Researcher: A phenylalanine stands on one helix of the target, a DUF1572 domain-containing protein from Planctomycetia. How does this 74-residue minibinder sit against it?

Target: MDAKDLSTAVASETNRRLETSVRKIRHCIDQLSDDQLWWRPAEPMNSIGNLVLHLSGNLRQWIVAGVGGAIDNRNRPEEFSERGPIARDDLLALLDLAVNDSREALDGITAESLLRPLRIQGFELTALGAIFDSIPHFGGHTQEIVNLTRQQLGDSYRFEWAPSTAEGGE

Starting binder: SRYEEMREDFREFYDEFTEEYPDLDEDEMLILMFLILLKLYGKYAENEEYDHDEIYEELREIAEEFLEEFKESQ

Folding the sequences together gives this model.
Amino acid sequence: MDAKDLSTAVASETNRRLETSVRKIRHCIDQLSDDQLWWRPAEPMNSIGNLVLHLSGNLRQWIVAGVGGAIDNRNRPEEFSERGPIARDDLLALLDLAVNDSREALDGITAESLLRPLRIQGFELTALGAIFDSIPHFGGHTQEIVNLTRQQLGDSYRFEWAPSTAEGGE
Amino acid sequence: SRYEEMREDFREFYDEFTEEYPDLDEDEMLILMFLILLKLYGKYAENEEYDHDEIYEELREIAEEFLEEFKESQ
Repeated sequence: MDAKDLSTAVASETNRRLETSVRKIRHCIDQLSDDQLWWRPAEPMNSIGNLVLHLSGNLRQWIVAGVGGAIDNRNRPEEFSERGPIARDDLLALLDLAVNDSREALDGITAESLLRPLRIQGFELTALGAIFDSIPHFGGHTQEIVNLTRQQLGDSYRFEWAPSTAEGGE
Repeated sequence: SRYEEMREDFREFYDEFTEEYPDLDEDEMLILMFLILLKLYGKYAENEEYDHDEIYEELREIAEEFLEEFKESQ
């Protein structure tokens, strides 16, 4: 394995983490009404709609712009002030577009570009550091979306796979 | 413990990669550390009871130990 093999593996593993999260998010949203997407447990807390906007904006800033070099046009405050209505298909399309553009940015990485200095949100780090900060952040908010979905649906929540099986999802 | 299990998994990947590719330089080793972090984060984050920030920090600590071990061996 050389530097190209390592950079390819980083891209592949990053994409696999994003695919897993998007699958979970879609599974949640497909079970909810539009009103439930914008429900929040309390005023200072996030709705699922806000979290989808936030995840999309984070990918655009950290991966598409930071790692990939695209122009950063993120408006982070609007991600949290939004109250809808935004149709679920529009939210999912926004997220899908951010993930697909992230895949393109990751396809272009090299060992050299991964170690390149970046400046994102006033932080100085490498592209490798940006990926590593972005992925657990994405995963954590994905779990928050799952939790908000289960909180609203209770016994009506449908798991992707049966919790009692030794095998995971499909 | 989870921490010791993660360290054992990290050692397994590290040994596997360094046995097959014994001439990694410091930059390549740093990239390998992050690759192993991503793989193990994915494995352990599947447990919904685990806090993602805790997994991330524990794996980072383990990776720092392995990177220091590598630097001392150079």

Modeller: That is the target's F132, covered by the binder's F34, L37 and Y56. Binder helix 2 lies along a mostly nonpolar surface running from L6 and L115 to I135, while helix 3 crosses P136, G139 and G140. All structures and outcomes here come from computation, with nothing measured experimentally.

Researcher: What does Y41->F do in binder helix 2?

Modeller: It is predicted to destabilize the complex greatly. Phenylalanine keeps the tyrosine's contacts with the target's I135 and P136 and adds R17, so lost packing is not the explanation. The hydroxyl seems to matter, though no hydrogen bond to the target shows why.

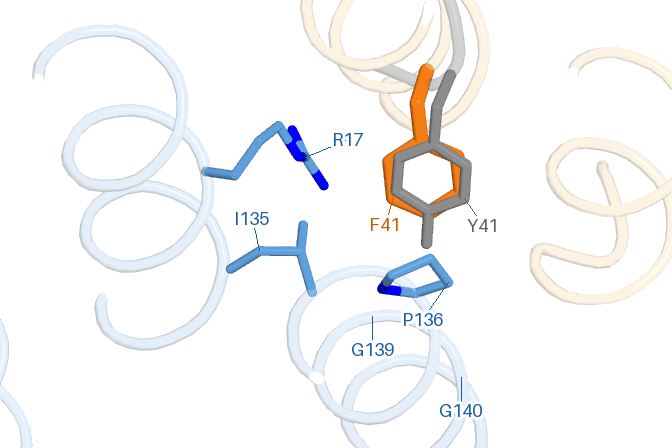
Y41->F near the target's R17, I135 and P136, with the old side chain gray, the new one orange and target residues blue. In every panel, a dashed line is a polar contact in that particular model; the text follows the consensus of the predictions, so the two can differ.

Researcher: And L30->K, earlier in that helix?

Modeller: This candidate is predicted to destabilize the complex. Leucine only grazes the target's L115 and L128, and lysine grazes just L128. A charge may be poorly suited to the rim of this greasy patch. The binder's E46 also loses its salt bridge to the target's K24.

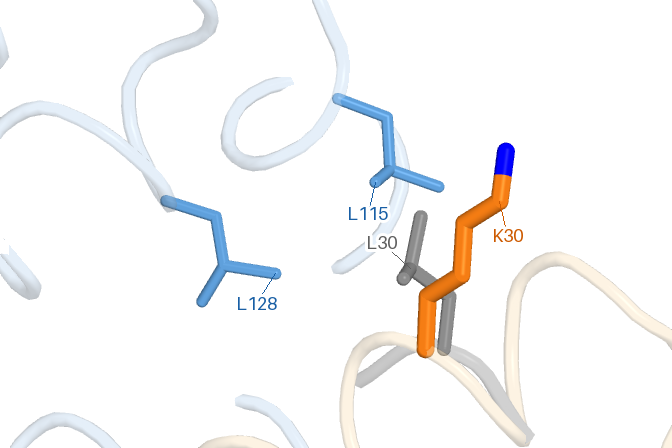
L30->K beside the target's L115 and L128.

Researcher: What about L30->A?

Modeller: A large destabilization is predicted. The same light touch on L115 disappears, as does the E46 salt bridge. Such faint contacts hardly explain so large an effect, but perhaps the position needs hydrocarbon bulk, which lysine partly supplies and alanine does not.

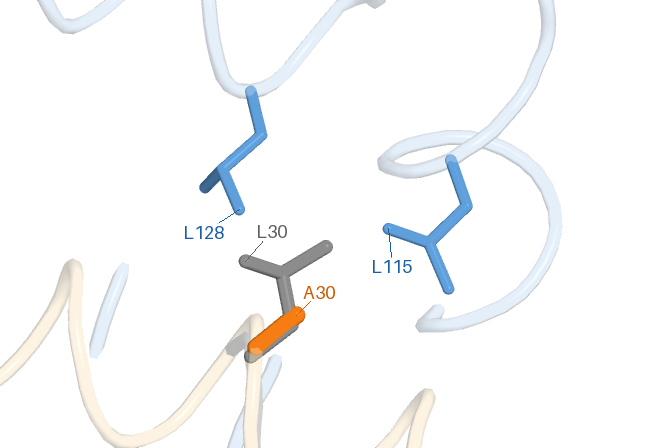
L30->A beside the target's L115 and L128.

Researcher: How does F34->Y fare, in the middle of helix 2?

Modeller: It is predicted to stabilize the complex, and becomes the parent, the design that candidates are built on and compared with. The ring still rests on the target's L128 and F132, now carrying a hydroxyl. The binder's L30 settles onto L115 and its L38 onto F132, suggesting a closer fit along the helix. The E46 salt bridge is lost here too, so it appears dispensable.

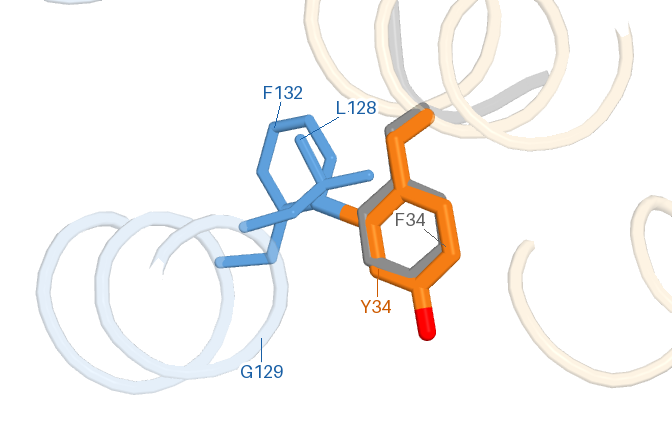
F34->Y with the target's L128, G129 and F132.

Researcher: What happens with Y56->W in helix 3?

Modeller: The prediction is that it destabilizes the complex. Tryptophan covers the target's F132 and P136 as tyrosine does. The binder's H52 and R60 gain contacts, but L30, L38 and Y41 come away from L115, F132 and P136 respectively. The larger ring may lever helix 2 out of its seat.

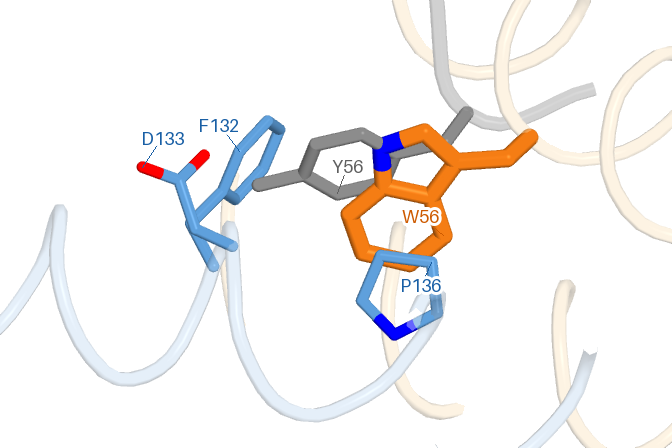
Y56->W with the target's F132, D133 and P136.

Researcher: And L35->M in helix 2?

Modeller: That change is predicted to destabilize the complex sharply. Leucine lies against the target's A9 and V10, and methionine keeps both while extending to E13. The contacts give no clear cause, although a longer, more flexible chain could fit this spot poorly.

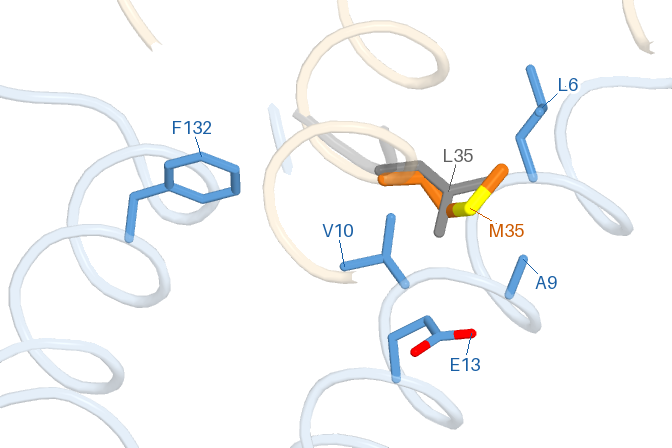
L35->M near the target's A9, V10 and E13.

Researcher: What does Y56->K do?

Modeller: Lysine is predicted to stabilize the complex, so this candidate is the new parent. Its hydrocarbon stem preserves the packing on the target's F132 and P136, while its charged tip forms a salt bridge with D133. The binder's Y41, L59 and R60 also close in on F132. A slim, positive side chain seems to suit a nonpolar surface bordered by an acid better than either ring does.

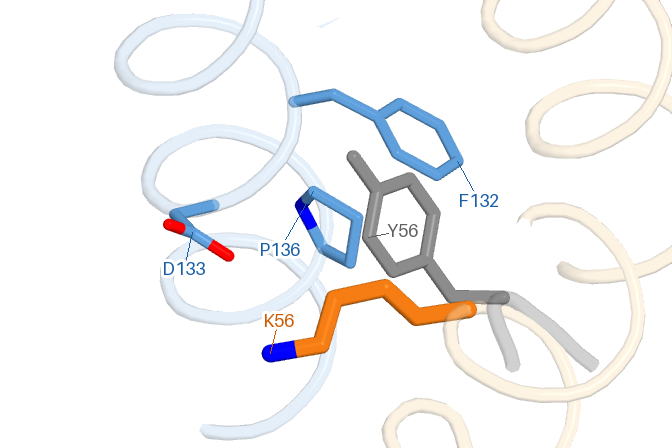
Y56->K with the target's F132, D133 and P136.

Researcher: How about I31->Y, toward the start of helix 2?

Modeller: It is predicted to destabilize the complex. Isoleucine nestles among the target's L6, A111, L115 and L128. Tyrosine adds A3, L114 and a hydrogen bond to the A111 backbone, but the binder's neighboring L32 loses L6. The ring may be too big for the pocket, despite touching more of it.

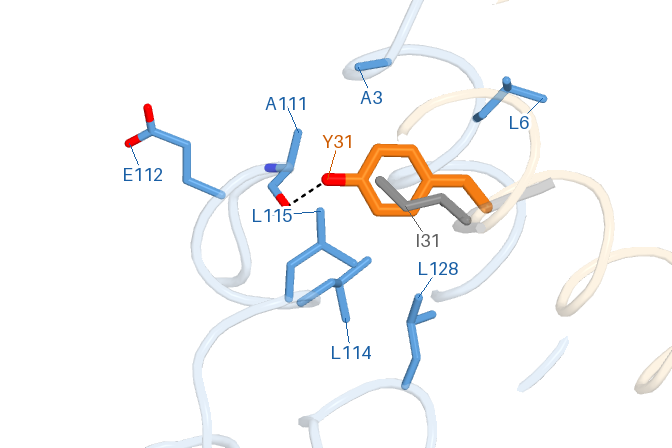
I31->Y among the target's A3, L6, A111, L114, L115 and L128.

Researcher: And the charge reversal E28->R in the same helix?

Modeller: It is predicted to destabilize the complex severely. Glutamate sits against the target's A3, whereas the arginine variant cannot be placed on the target reliably, leaving no contacts to interpret. One possibility is that a negative charge suits the start of the target's first helix, since helix N-termini carry a partial positive charge.

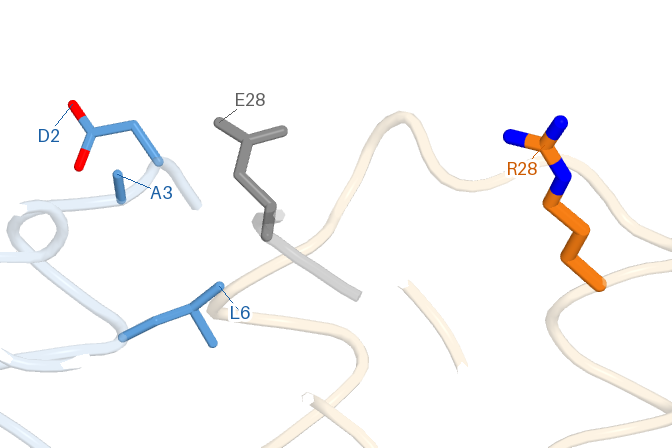
E28->R, with the variant laid onto the parent's pose, near the target's D2, A3 and L6.

Researcher: What about R60->K in helix 3?

Modeller: Predicted stability is essentially unchanged, and the parent keeps arginine. Both side chains lie against the target's F132 and form a salt bridge with D133. A long stem ending in a positive charge appears to be enough.

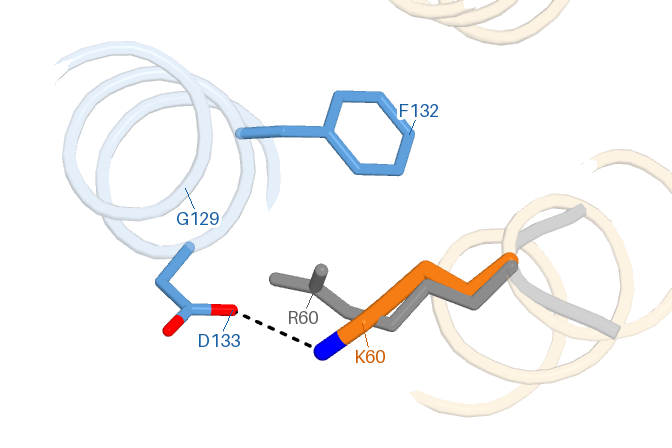
R60->K with the target's G129, F132 and D133.

Researcher: Does E46->K, at the end of helix 2, make a difference?

Modeller: It is predicted neither to stabilize nor to destabilize the complex appreciably. Glutamate only brushes the target's S164 in this parent, and lysine finds no lasting partner. The position seems too peripheral for its charge to matter.

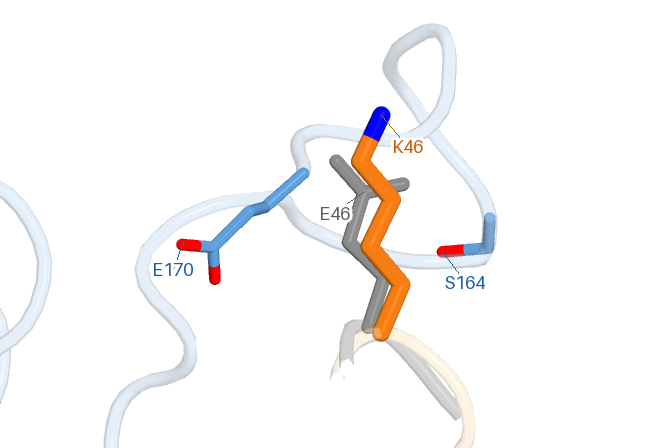
E46->K near the target's S164 and E170.

Researcher: And H52->F in helix 3?

Modeller: The complex is predicted to be strongly destabilized. Histidine lies against the target's G139 and G140 and hydrogen bonds to the G140 backbone. Phenylalanine holds no steady contact, the binder shifts, and its Y41 and L59 leave F132. Glycines leave the backbone accessible, so a ring able to hydrogen bond there probably helps fix the binder's position.

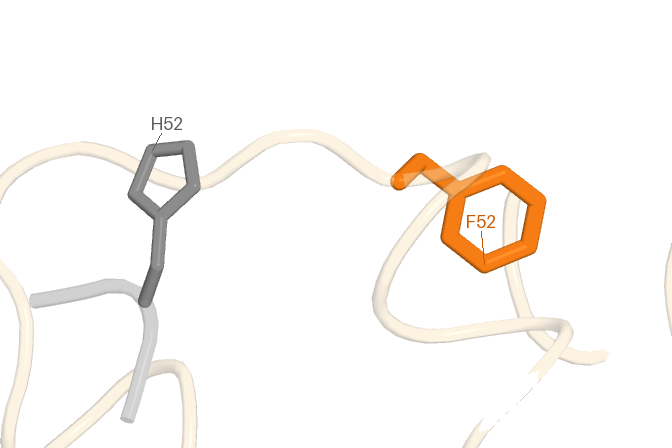
H52->F, with the old binder laid onto the new pose and no target residue close enough to be drawn.

Researcher: What does L35->A do?

Modeller: The predicted stability stays about level, so leucine remains. Alanine keeps the target's A9 but gives up V10. Elsewhere, the binder's E28 trades A3 for L6, Y34 loses a contact with G129, and R60 stops packing on F132. Taken with methionine on an earlier parent, this suggests the position tolerates shortening better than lengthening.

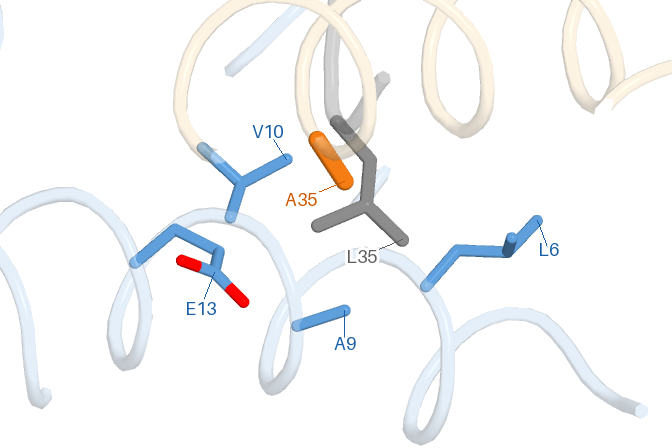
L35->A near the target's L6, A9, V10 and E13.

Researcher: How does I31->H compare with the parent?

Modeller: It is predicted to leave the complex about as stable, and is not carried forward. Histidine retains the isoleucine's partners and adds the target's S7, L114 and a hydrogen bond to the A111 backbone. Unlike tyrosine, it does so without pulling the binder's L32 off L6. The smaller ring may fit, with its hydrogen bond offsetting the cost of burying polar atoms.

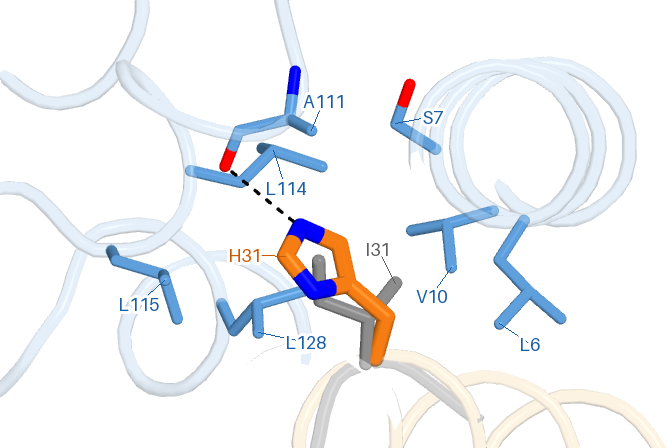
I31->H among the target's L6, S7, A111, L114, L115 and L128.

Researcher: And Y34->Q?

Modeller: No real change in stability is predicted, and tyrosine stays. Glutamine gives up the target's G129 and F132, keeps L128, reaches V10 and hydrogen bonds to the L128 backbone. The binder's R60 also gains a hydrogen bond to the G129 backbone. These polar contacts may compensate for the missing ring.

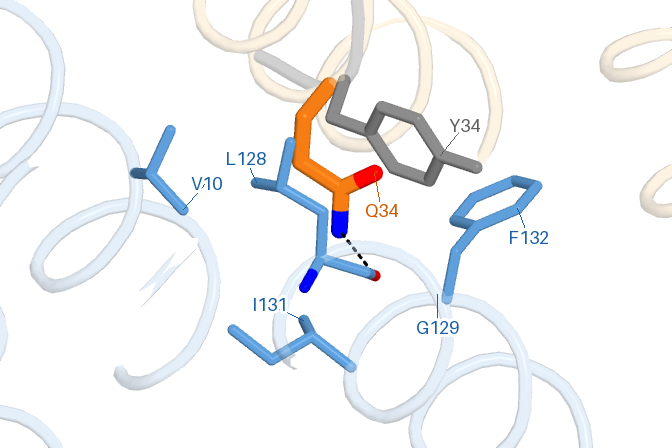
Y34->Q with the target's V10, L128, G129 and F132.

Researcher: What about Y41->D?

Modeller: Aspartate is predicted to destabilize the complex greatly. In this parent, tyrosine spans the target's R17, F132, I135 and P136, while the variant has no dependable binding pose. A short, charged side chain probably cannot cover that largely nonpolar surface, even with R17 nearby. Since phenylalanine also fares badly, both ring and hydroxyl seem to be needed.

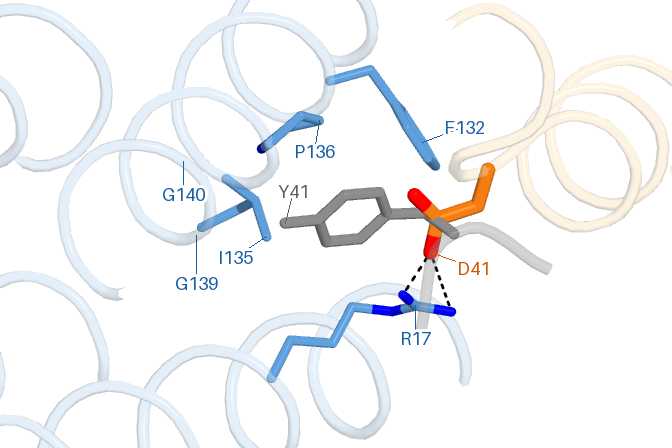
Y41->D near the target's R17, F132, I135 and P136.

Researcher: And Y21->W, in the loop after binder helix 1?

Modeller: It is predicted to be roughly neutral for the complex, so the parent stands. Tyrosine rests on the target's M1, and tryptophan extends to L6 as well. Extra coverage at this edge apparently adds little.

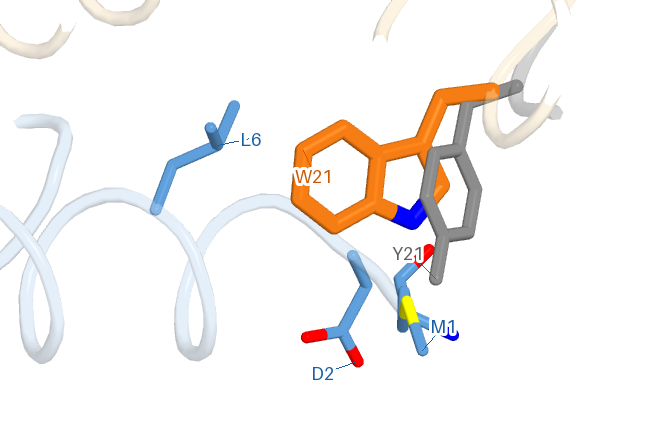
Y21->W near the target's M1, D2 and L6.

Researcher: Which design comes out best overall?

Modeller: The one carrying F34->Y/Y56->K. It is predicted to form a far more stable complex than the starting binder, and its interface is modelled with confidence.

Final binder: SRYEEMREDFREFYDEFTEEYPDLDEDEMLILMYLILLKLYGKYAENEEYDHDEIKEELREIAEEFLEEFKESQ

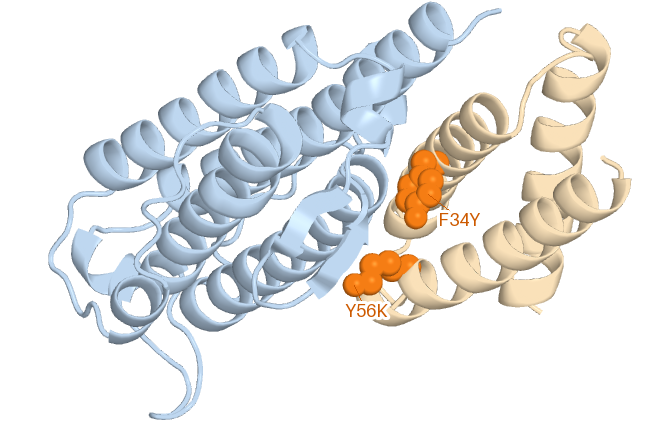
The whole final complex, with the target pale blue, the binder pale orange and the side chains changed by F34->Y/Y56->K as orange spheres.

Researcher: So what does this target want from a binder?

Modeller: The predictions favor surrounding the target's F132, here with the binder's Y34, L37, L38, Y41, K56, L59 and R60. Binder positions 56 and 60 suit long, positive side chains that lie across it and pair with D133. Position 41 favors tyrosine over I135 and P136, and position 52 favors histidine against the G140 backbone. At 34, tyrosine or glutamine serves, each offering a polar group.

Toward the target's L6 and L115, the predictions favor leucine at binder position 30, a medium-sized residue such as isoleucine or histidine at 31, and leucine or alanine at 35, with E28 kept. The binder's K39 and E48 form salt bridges with E13 and R150, though their contribution is untested. Positions 21 and 46 look more forgiving.

The predictions argue against oversized rings at 31 and 56, methionine at 35, alanine or lysine at 30, arginine at 28, aspartate at 41, and phenylalanine in place of the polar rings at 41 and 52. Added contacts alone do not make a more stable predicted complex, and the side chain's size and chemistry appear to count for more.